# Substitutions in a nanobody designed against bacterial phosphoglycolate phosphatase

Target, bacterial phosphoglycolate phosphatase: MNIIFDLDGTLIDSKPRLHQLFQHLVPESKLSFSEYWELKFAGHSNETIVSDRFGFNARAVTEFRRDWMALIESPSFLERDVNFTGMHEALDELKESARLYVCTARQFVNPVHVQLEALNLLGYFDEVMVTEQRNTKEFLIAQKVSNLTSHDWVVGDTGKDVQVGMALGVNTCAVLTGFMTADALSRYSPKIILESVIEFKL

Starting nanobody, numbered sequentially rather than by an antibody scheme: QVQLQESGGGLVQAGGSLRLSCAASGSLSGNNIITWYRQAPGKQREWVATMYFSGSLRYASSVEGRFTLSRDNAKNTVYLQMNSLKPEDTAVYYCNLLEEGHIYWGQGTQVTVSS

Folding the sequences together gives this model.
Amino acid sequence: MNIIFDLDGTLIDSKPRLHQLFQHLVPESKLSFSEYWELKFAGHSNETIVSDRFGFNARAVTEFRRDWMALIESPSFLERDVNFTGMHEALDELKESARLYVCTARQFVNPVHVQLEALNLLGYFDEVMVTEQRNTKEFLIAQKVSNLTSHDWVVGDTGKDVQVGMALGVNTCAVLTGFMTADALSRYSPKIILESVIEFKL
Amino acid sequence: QVQLQESGGGLVQAGGSLRLSCAASGSLSGNNIITWYRQAPGKQREWVATMYFSGSLRYASSVEGRFTLSRDNAKNTVYLQMNSLKPEDTAVYYCNLLEEGHIYWGQGTQVTVSS
């Protein structure tokens, strides 16, 4: 059995990193962690927030996006991510019965490996797949994970992760630890919605 | 590793001008953002102005039209030209640098505007 996990919002908590980078790129912002994530859960992009609440014109929005992409995977921002409590124990248990994989939409391979090593997560996974902004998750998983069957799983925190699992003909689990509400995720018809990976049992 | 040094503060009459400097020591990659904040006694720190690496500038509404950011790349220095100063501009002014994901603060420089 194969289980393919997303990274951000699924295996690690990236919400503090995203809020903190937003505050650094929008120095006039006084949005608290809760206020920022309320906007994100309501479906607002960072671009919409900066244009609508902070008056960024089209050029400023373009520059914000460029700066975001340049900084969001930098070492000092990645250091702001934390493990979910109980994640190592959950992965220990799953590894007894499954091969575990990561597939992430990150830009760079090496920072992912460095971060997973620093969090003591890297050793759980047979393969760490990174799209690098040039491949789909579907393509990488089909290329790197041999013998995919309808008994295998994709586990992630976004509707895109559910769509990836459906495109591959595998089971789909959505988790509520990331960037979307249960209501938003339910529209993608995942096989199951869980509060966390920690509740995922074979 | 970067160190920031603010300078150019002082006492000035209302309607006067000052130029603050924020000088960075060390190697800069060129992908940086420099922000001025200010803090008046008993108040929270407030945003004043930001210079993005592209040269794009943003100003707080309270200072727009009176304050101007500029940069001297040869000296790794950003300037805040403050014209038409008002007593409400009295504060400690802080320089903040975001460089390669690292955040650096200067110690601040006092600006006092007398009526």

All structures and effects described here are computed predictions, and none has been verified by experiment.

## Design 1: Tyr52 to Val

With the starting nanobody as the template, substituting Val for Tyr52 in CDR2 is predicted to destabilize the complex severely. Tyr52 hydrogen-bonds to the backbone of target Leu25, whereas the variant has no reliably modelled binding mode. Valine is short and lacks a hydroxyl, so it probably can neither reach nor bond to that backbone.

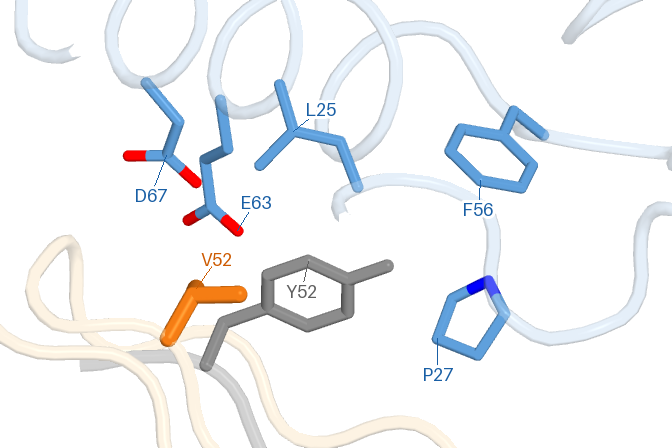
Tyr52 to Val near target Leu25, Pro27 and Asp67, with the old side chain in gray, the new one in orange and target residues in blue. Here and below, any dashes link polar atoms that lie close in one sampled model; the discussion ignores those that don't recur across predictions.

## Design 2: Thr50 to Pro

Changing CDR2 Thr50 to Pro gives a design that greatly underperforms the template in silico. Thr50 rests against target Pro27, but with proline the placement of the nanobody becomes uncertain. The shape of threonine may matter for this contact, and proline could also disturb the strand by removing a backbone NH.

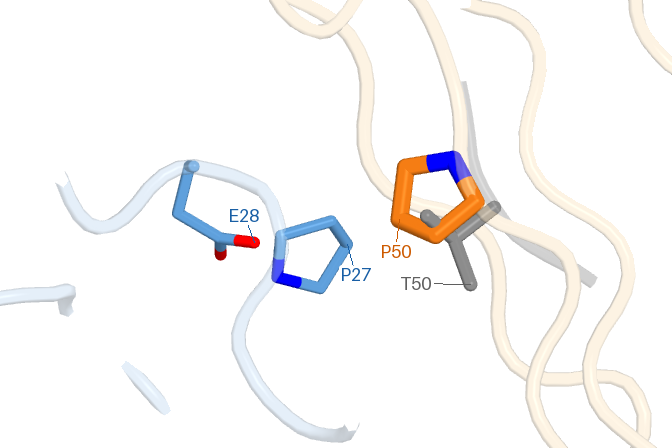
Thr50 to Pro beside target Pro27 and Glu28.

## Design 3: Tyr52 to Asp

Substitution of Tyr52 with Asp is also predicted to be strongly destabilizing. No dependable arrangement of the complex emerges. Aspartate is polar, but it lacks tyrosine's reach and normally cannot donate a hydrogen bond, so it is an unlikely replacement in the contact with the target's Leu25 backbone.

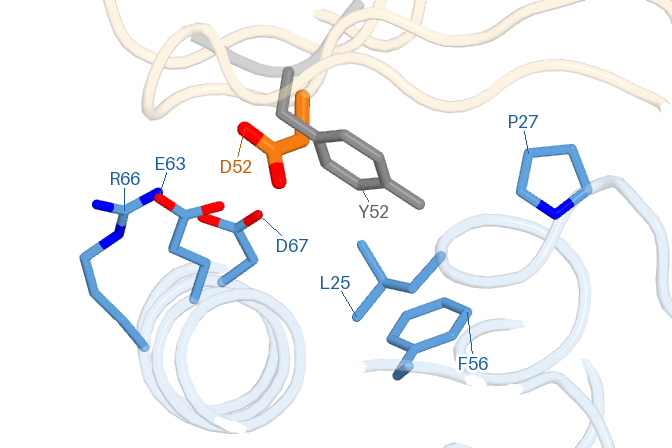
Tyr52 to Asp, overlaid on the template's pose, with target Leu25, Glu63 and Asp67.

## Design 4: Leu98 to Pro

With Pro in place of Leu98 in CDR3, the design underperforms by a wide margin in silico. Leu98 makes a hydrophobic contact with Leu71 on a target helix, while the variant cannot be docked with confidence. Proline probably falls short of that surface and may also distort the base of the loop.

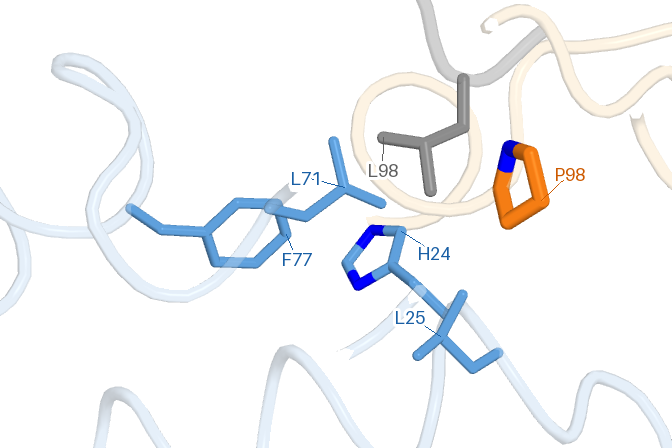
Leu98 to Pro, superimposed on the template's pose, near target His24, Leu71 and Phe77.

## Design 5: Ile103 to Thr

Replacing CDR3 Ile103 with Thr leaves predicted stability essentially unchanged, and the template is retained. Isoleucine lies against target His24, which the smaller threonine only grazes. Elsewhere, nanobody Phe53 gains contact with target Leu71, and the backbone of nanobody Gly101 bonds to target Arg80. Either these gains offset the loss or the isoleucine contact contributes little.

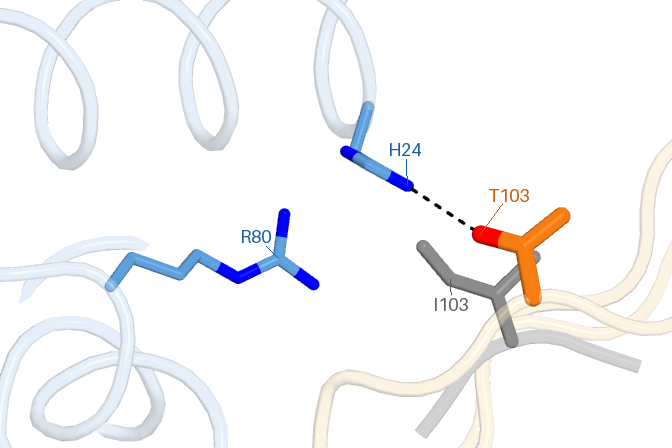
Ile103 to Thr with target His24 and Arg80.

## Design 6: Thr50 to Ala

Shortening Thr50 to Ala is predicted to destabilize the complex markedly. The model no longer settles on a binding orientation. Alanine keeps the backbone NH, so proline's backbone effects cannot explain both results at this position. A shared explanation is the loss of threonine's fit against target Pro27.

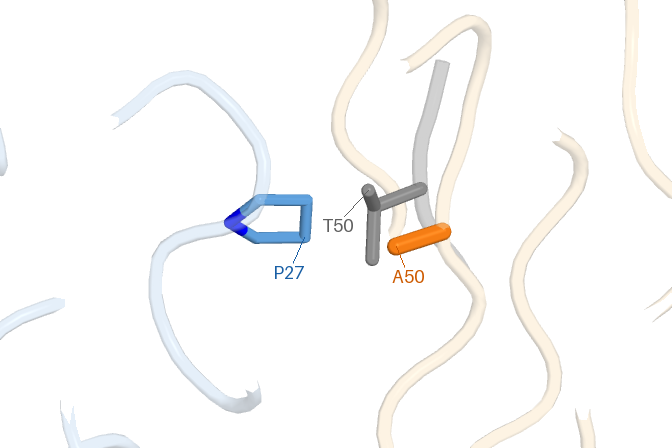
Thr50 to Ala opposite target Pro27.

## Design 7: Gly101 to Val

The substitution of Gly101 with Val in CDR3 heavily underperforms in silico. Gly101 hydrogen-bonds through its backbone to target Ser76, and the variant yields no trustworthy complex. Valine has the same backbone groups, but its branched side chain may crowd the target or disfavor the loop conformation that presents them.

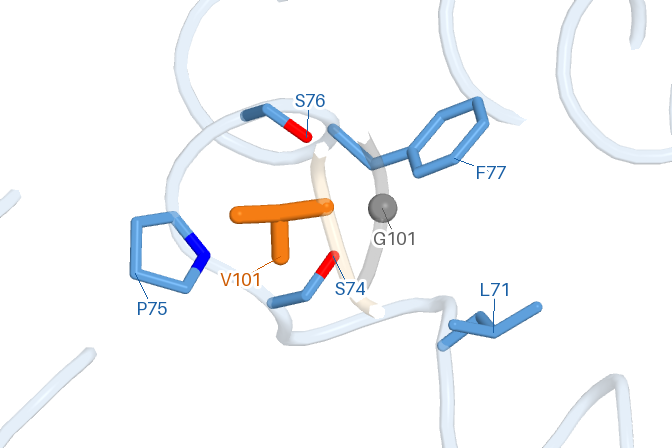
Gly101 to Val, placed on the template's pose, near target Pro75, Ser76 and Phe77.

## Design 8: Ile33 to Gly

A large destabilization is predicted when Ile33 in CDR1 becomes Gly. The isoleucine only brushes target Leu25 and Asp67, yet without it the binding mode is unresolved. These slight contacts do not explain the result; Ile33 may instead support neighboring nanobody residues.

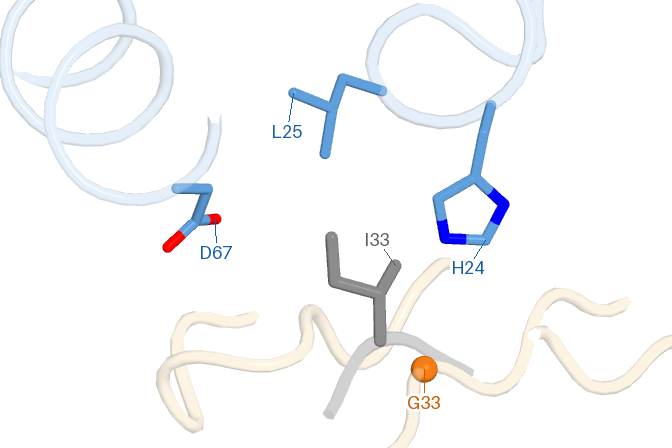
Ile33 to Gly near target His24, Leu25 and Asp67.

## Design 9: Thr50 to Asn

Exchanging Thr50 for Asn produces a design that substantially underperforms in silico. Again, no convincing complex replaces the one in which threonine meets target Pro27. Asparagine is polar and similar in size but lacks the methyl group and beta branch. Together with proline and alanine, it suggests that this site needs threonine's particular shape.

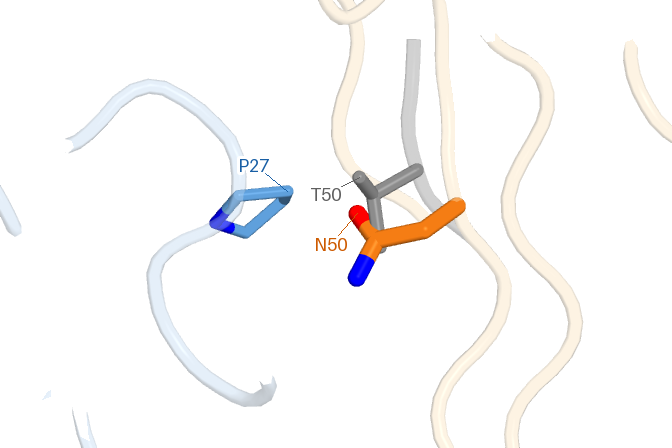
Thr50 to Asn next to target Pro27.

## Design 10: Arg58 to Gln

Converting CDR2 Arg58 to Gln is predicted to destabilize the complex greatly. Arg58 engages the target through a salt bridge with Glu28, a hydrogen bond to the Phe54 backbone and packing against Phe56. The glutamine variant has no well-defined position on the target, plausibly because a shorter, neutral side chain cannot reproduce this combination.

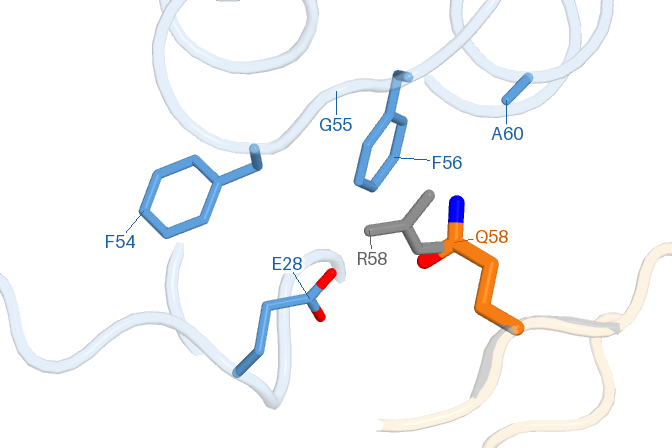
Arg58 to Gln, overlaid on the template's pose, with target Glu28, Phe54 and Phe56.

## Design 11: Leu98 to Asp

With Leu98 changed to Asp, the design severely underperforms in silico. Its docking is uncertain, and a carboxylate would be costly to bury against target Leu71, where the leucine sits. Both aspartate and proline at this position point to a need for a nonpolar side chain with enough reach.

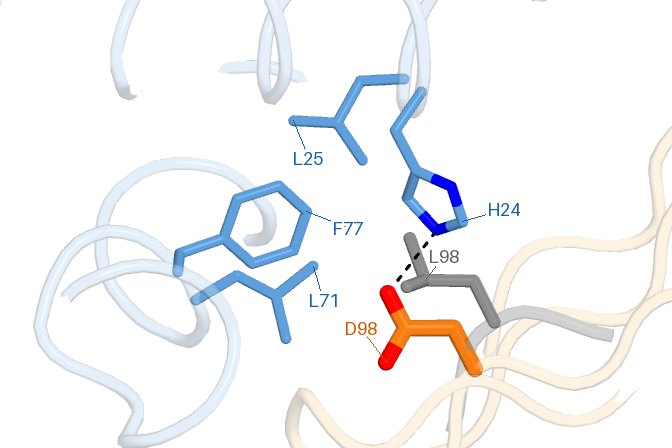
Leu98 to Asp near target Leu25, Leu71 and Phe77.

## Design 12: Phe53 to Leu

Substituting Leu for Phe53 in CDR2 is predicted to stabilize the complex greatly, and this design becomes the template. Phenylalanine has no consistent contact with the target, whereas leucine nestles against Asp67 and Leu71 on a target helix. Nanobody Tyr52 also gains packing against target Leu25, although nanobody Ser54 loses its hydrogen bond to target Glu63. The smaller, more flexible leucine probably fits the helix surface better than the rigid ring and lets CDR2 settle against it.

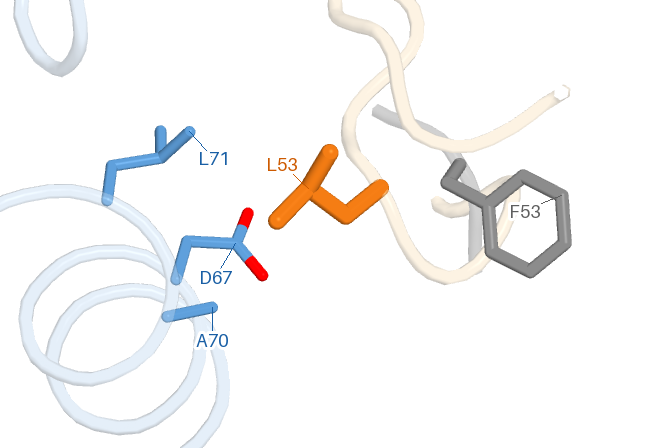
Phe53 to Leu with target Asp67, Ala70 and Leu71.

## Design 13: Tyr52 to His

On the Leu53 template, changing Tyr52 to His gives a design that underperforms sharply in silico. Tyrosine here both packs against target Leu25 and bonds to its backbone, while histidine makes only glancing contact with target Leu25 and Asp67. An aromatic ring alone thus seems insufficient without tyrosine's length and hydroxyl.

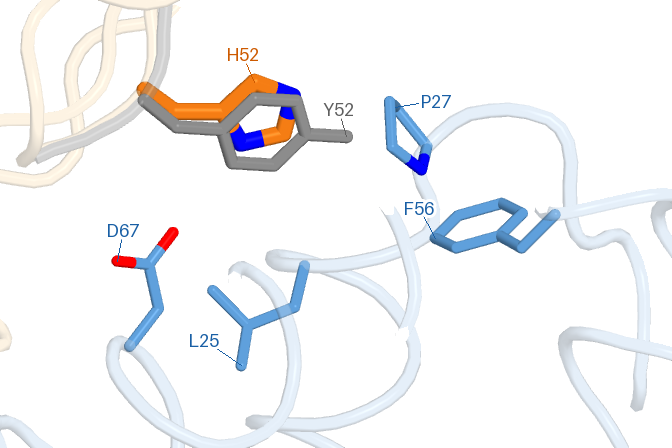
Tyr52 to His near target Leu25, Pro27 and Asp67.

## Design 14: Arg58 to Lys

The substitution of Arg58 with Lys is predicted to be highly destabilizing. Lysine preserves the salt bridge with target Glu28 but loses the packing against target Phe56, and nanobody His102 loses contact with target Ser76. Charge alone is apparently not enough. Arginine's flat guanidinium group, which can lie against an aromatic ring, probably supplies something that both lysine and glutamine lack.

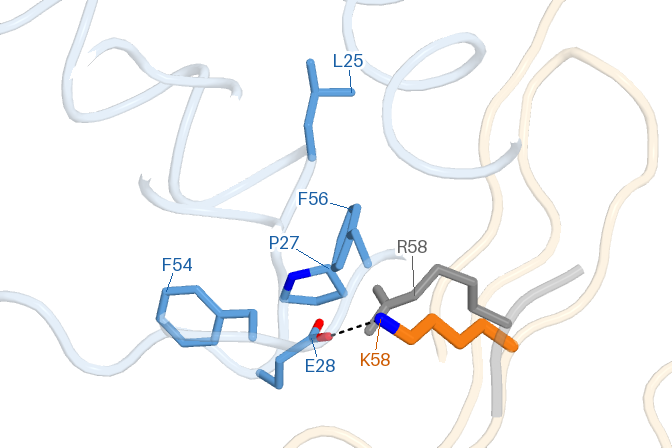
Arg58 to Lys with target Glu28, Phe54 and Phe56.

## Design 15: Tyr52 to Lys

A design with Lys in place of Tyr52 greatly underperforms the template in silico. Lysine forms a salt bridge with target Glu63 but gives up the hydrogen bond and packing at target Leu25. The new ion pair apparently cannot compensate. All four replacements at this position are consistent with a need for both the ring and the hydroxyl of tyrosine.

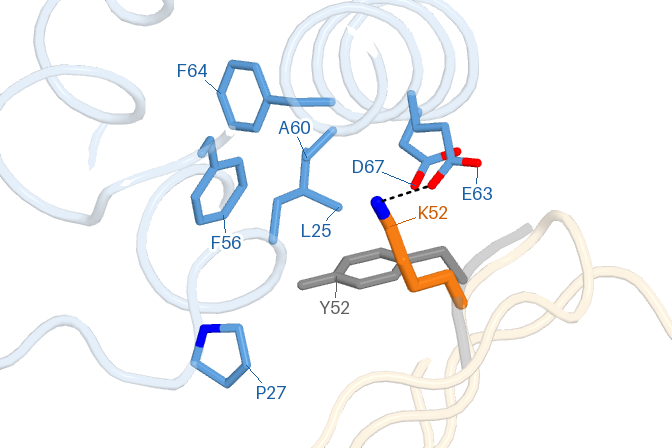
Tyr52 to Lys near target Leu25, Glu63 and Asp67.

## Design 16: Arg58 to Leu

Pronounced destabilization is predicted for the substitution of Arg58 with Leu. The model finds no credible way to seat this variant. Leucine could in principle pack against target Phe56, but it is shorter than arginine and cannot pair with target Glu28. With the glutamine and lysine results, this suggests that charge and packing are needed together.

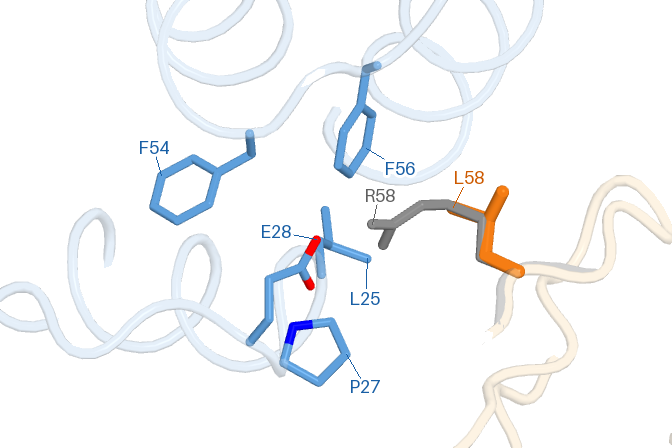
Arg58 to Leu, superimposed on the template's pose, near target Glu28, Phe54 and Phe56.

## Design 17: Ile103 to Asp

When Ile103 is replaced by Asp, the design performs on a par with the template in silico and is not carried forward. Aspartate keeps the packing against target His24 and adds a hydrogen bond to it. The cost of desolvating the carboxylate may cancel that gain. Since threonine is also neutral in effect, this position appears tolerant of varied chemistry.

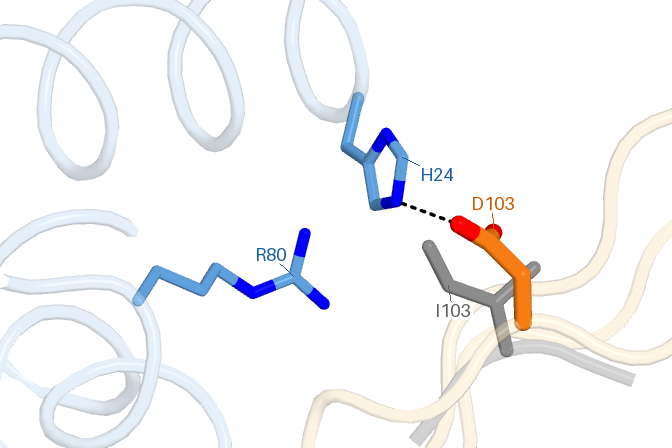
Ile103 to Asp with target His24 and Arg80.

## Design 18: Ser56 to Phe

Changing Ser56 in CDR2 to Phe gives a design that outperforms the template in silico, and the substitution is kept. Serine hydrogen-bonds to target Glu63, whereas phenylalanine spreads across Arg59, Ala60 and Glu63 on the target helix. Nanobody Ser54 meanwhile regains its hydrogen bond to target Glu63. The ring probably helps by covering the alanine and the aliphatic parts of the charged side chains, while the glutamate keeps a polar partner.

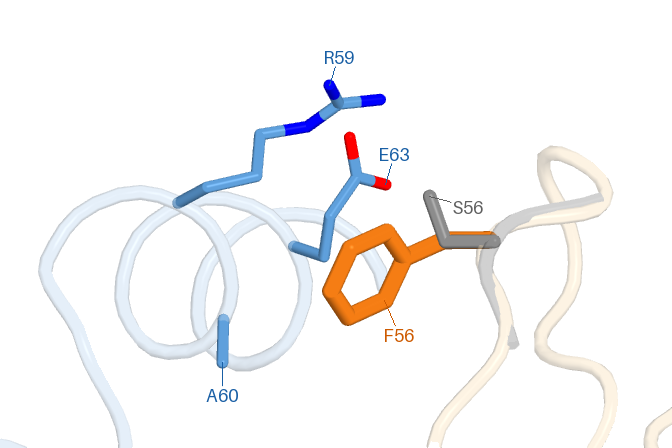
Ser56 to Phe with target Arg59, Ala60 and Glu63.

## The final design and what the target favors

The best design overall combines Phe53 to Leu with Ser56 to Phe. It greatly outperforms the starting nanobody in silico, and its interface is predicted with confidence.

Final nanobody: QVQLQESGGGLVQAGGSLRLSCAASGSLSGNNIITWYRQAPGKQREWVATMYLSGFLRYASSVEGRFTLSRDNAKNTVYLQMNSLKPEDTAVYYCNLLEEGHIYWGQGTQVTVSS

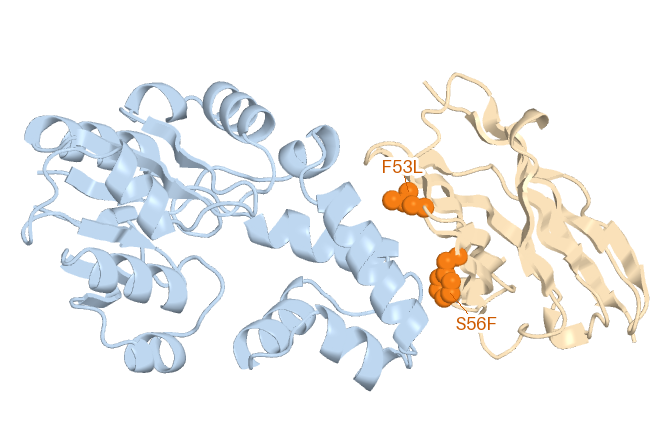
The final complex, with the target in pale blue, the nanobody in pale orange and the side chains that differ from the start as orange spheres.

The predictions favor a binder that encloses the target's Leu25 to Glu28 segment. Nanobody Thr35, Tyr37 and Trp47 pack around target Pro27. Position 52 favors tyrosine, which packs against target Leu25 and Asp67 and bonds to the Leu25 backbone. Position 58 favors arginine, which pairs with target Glu28 while lying against target Phe56.

Along the target helix from Arg59 to Leu71, the predictions favor well-fitted nonpolar side chains, despite the charged surface. Leucine suits nanobody position 53, against target Asp67 and Leu71, and phenylalanine suits position 56, with Ser54 providing a hydrogen bond to target Glu63. In CDR3, the preferred residues are leucine at 98, which in the final model meets target His24 and Phe77, and glycine at 101, whose backbone bonds to target Ser76. Position 103 accepts isoleucine, threonine or aspartate about equally.

The predictions disfavor replacements that preserve only part of the chemistry of Tyr52 or Arg58, proline or a negative charge at 98, and a branched side chain at 101. They also favor keeping nanobody Thr50 and Ile33, which appear important even though neither is a prominent contact in the final model.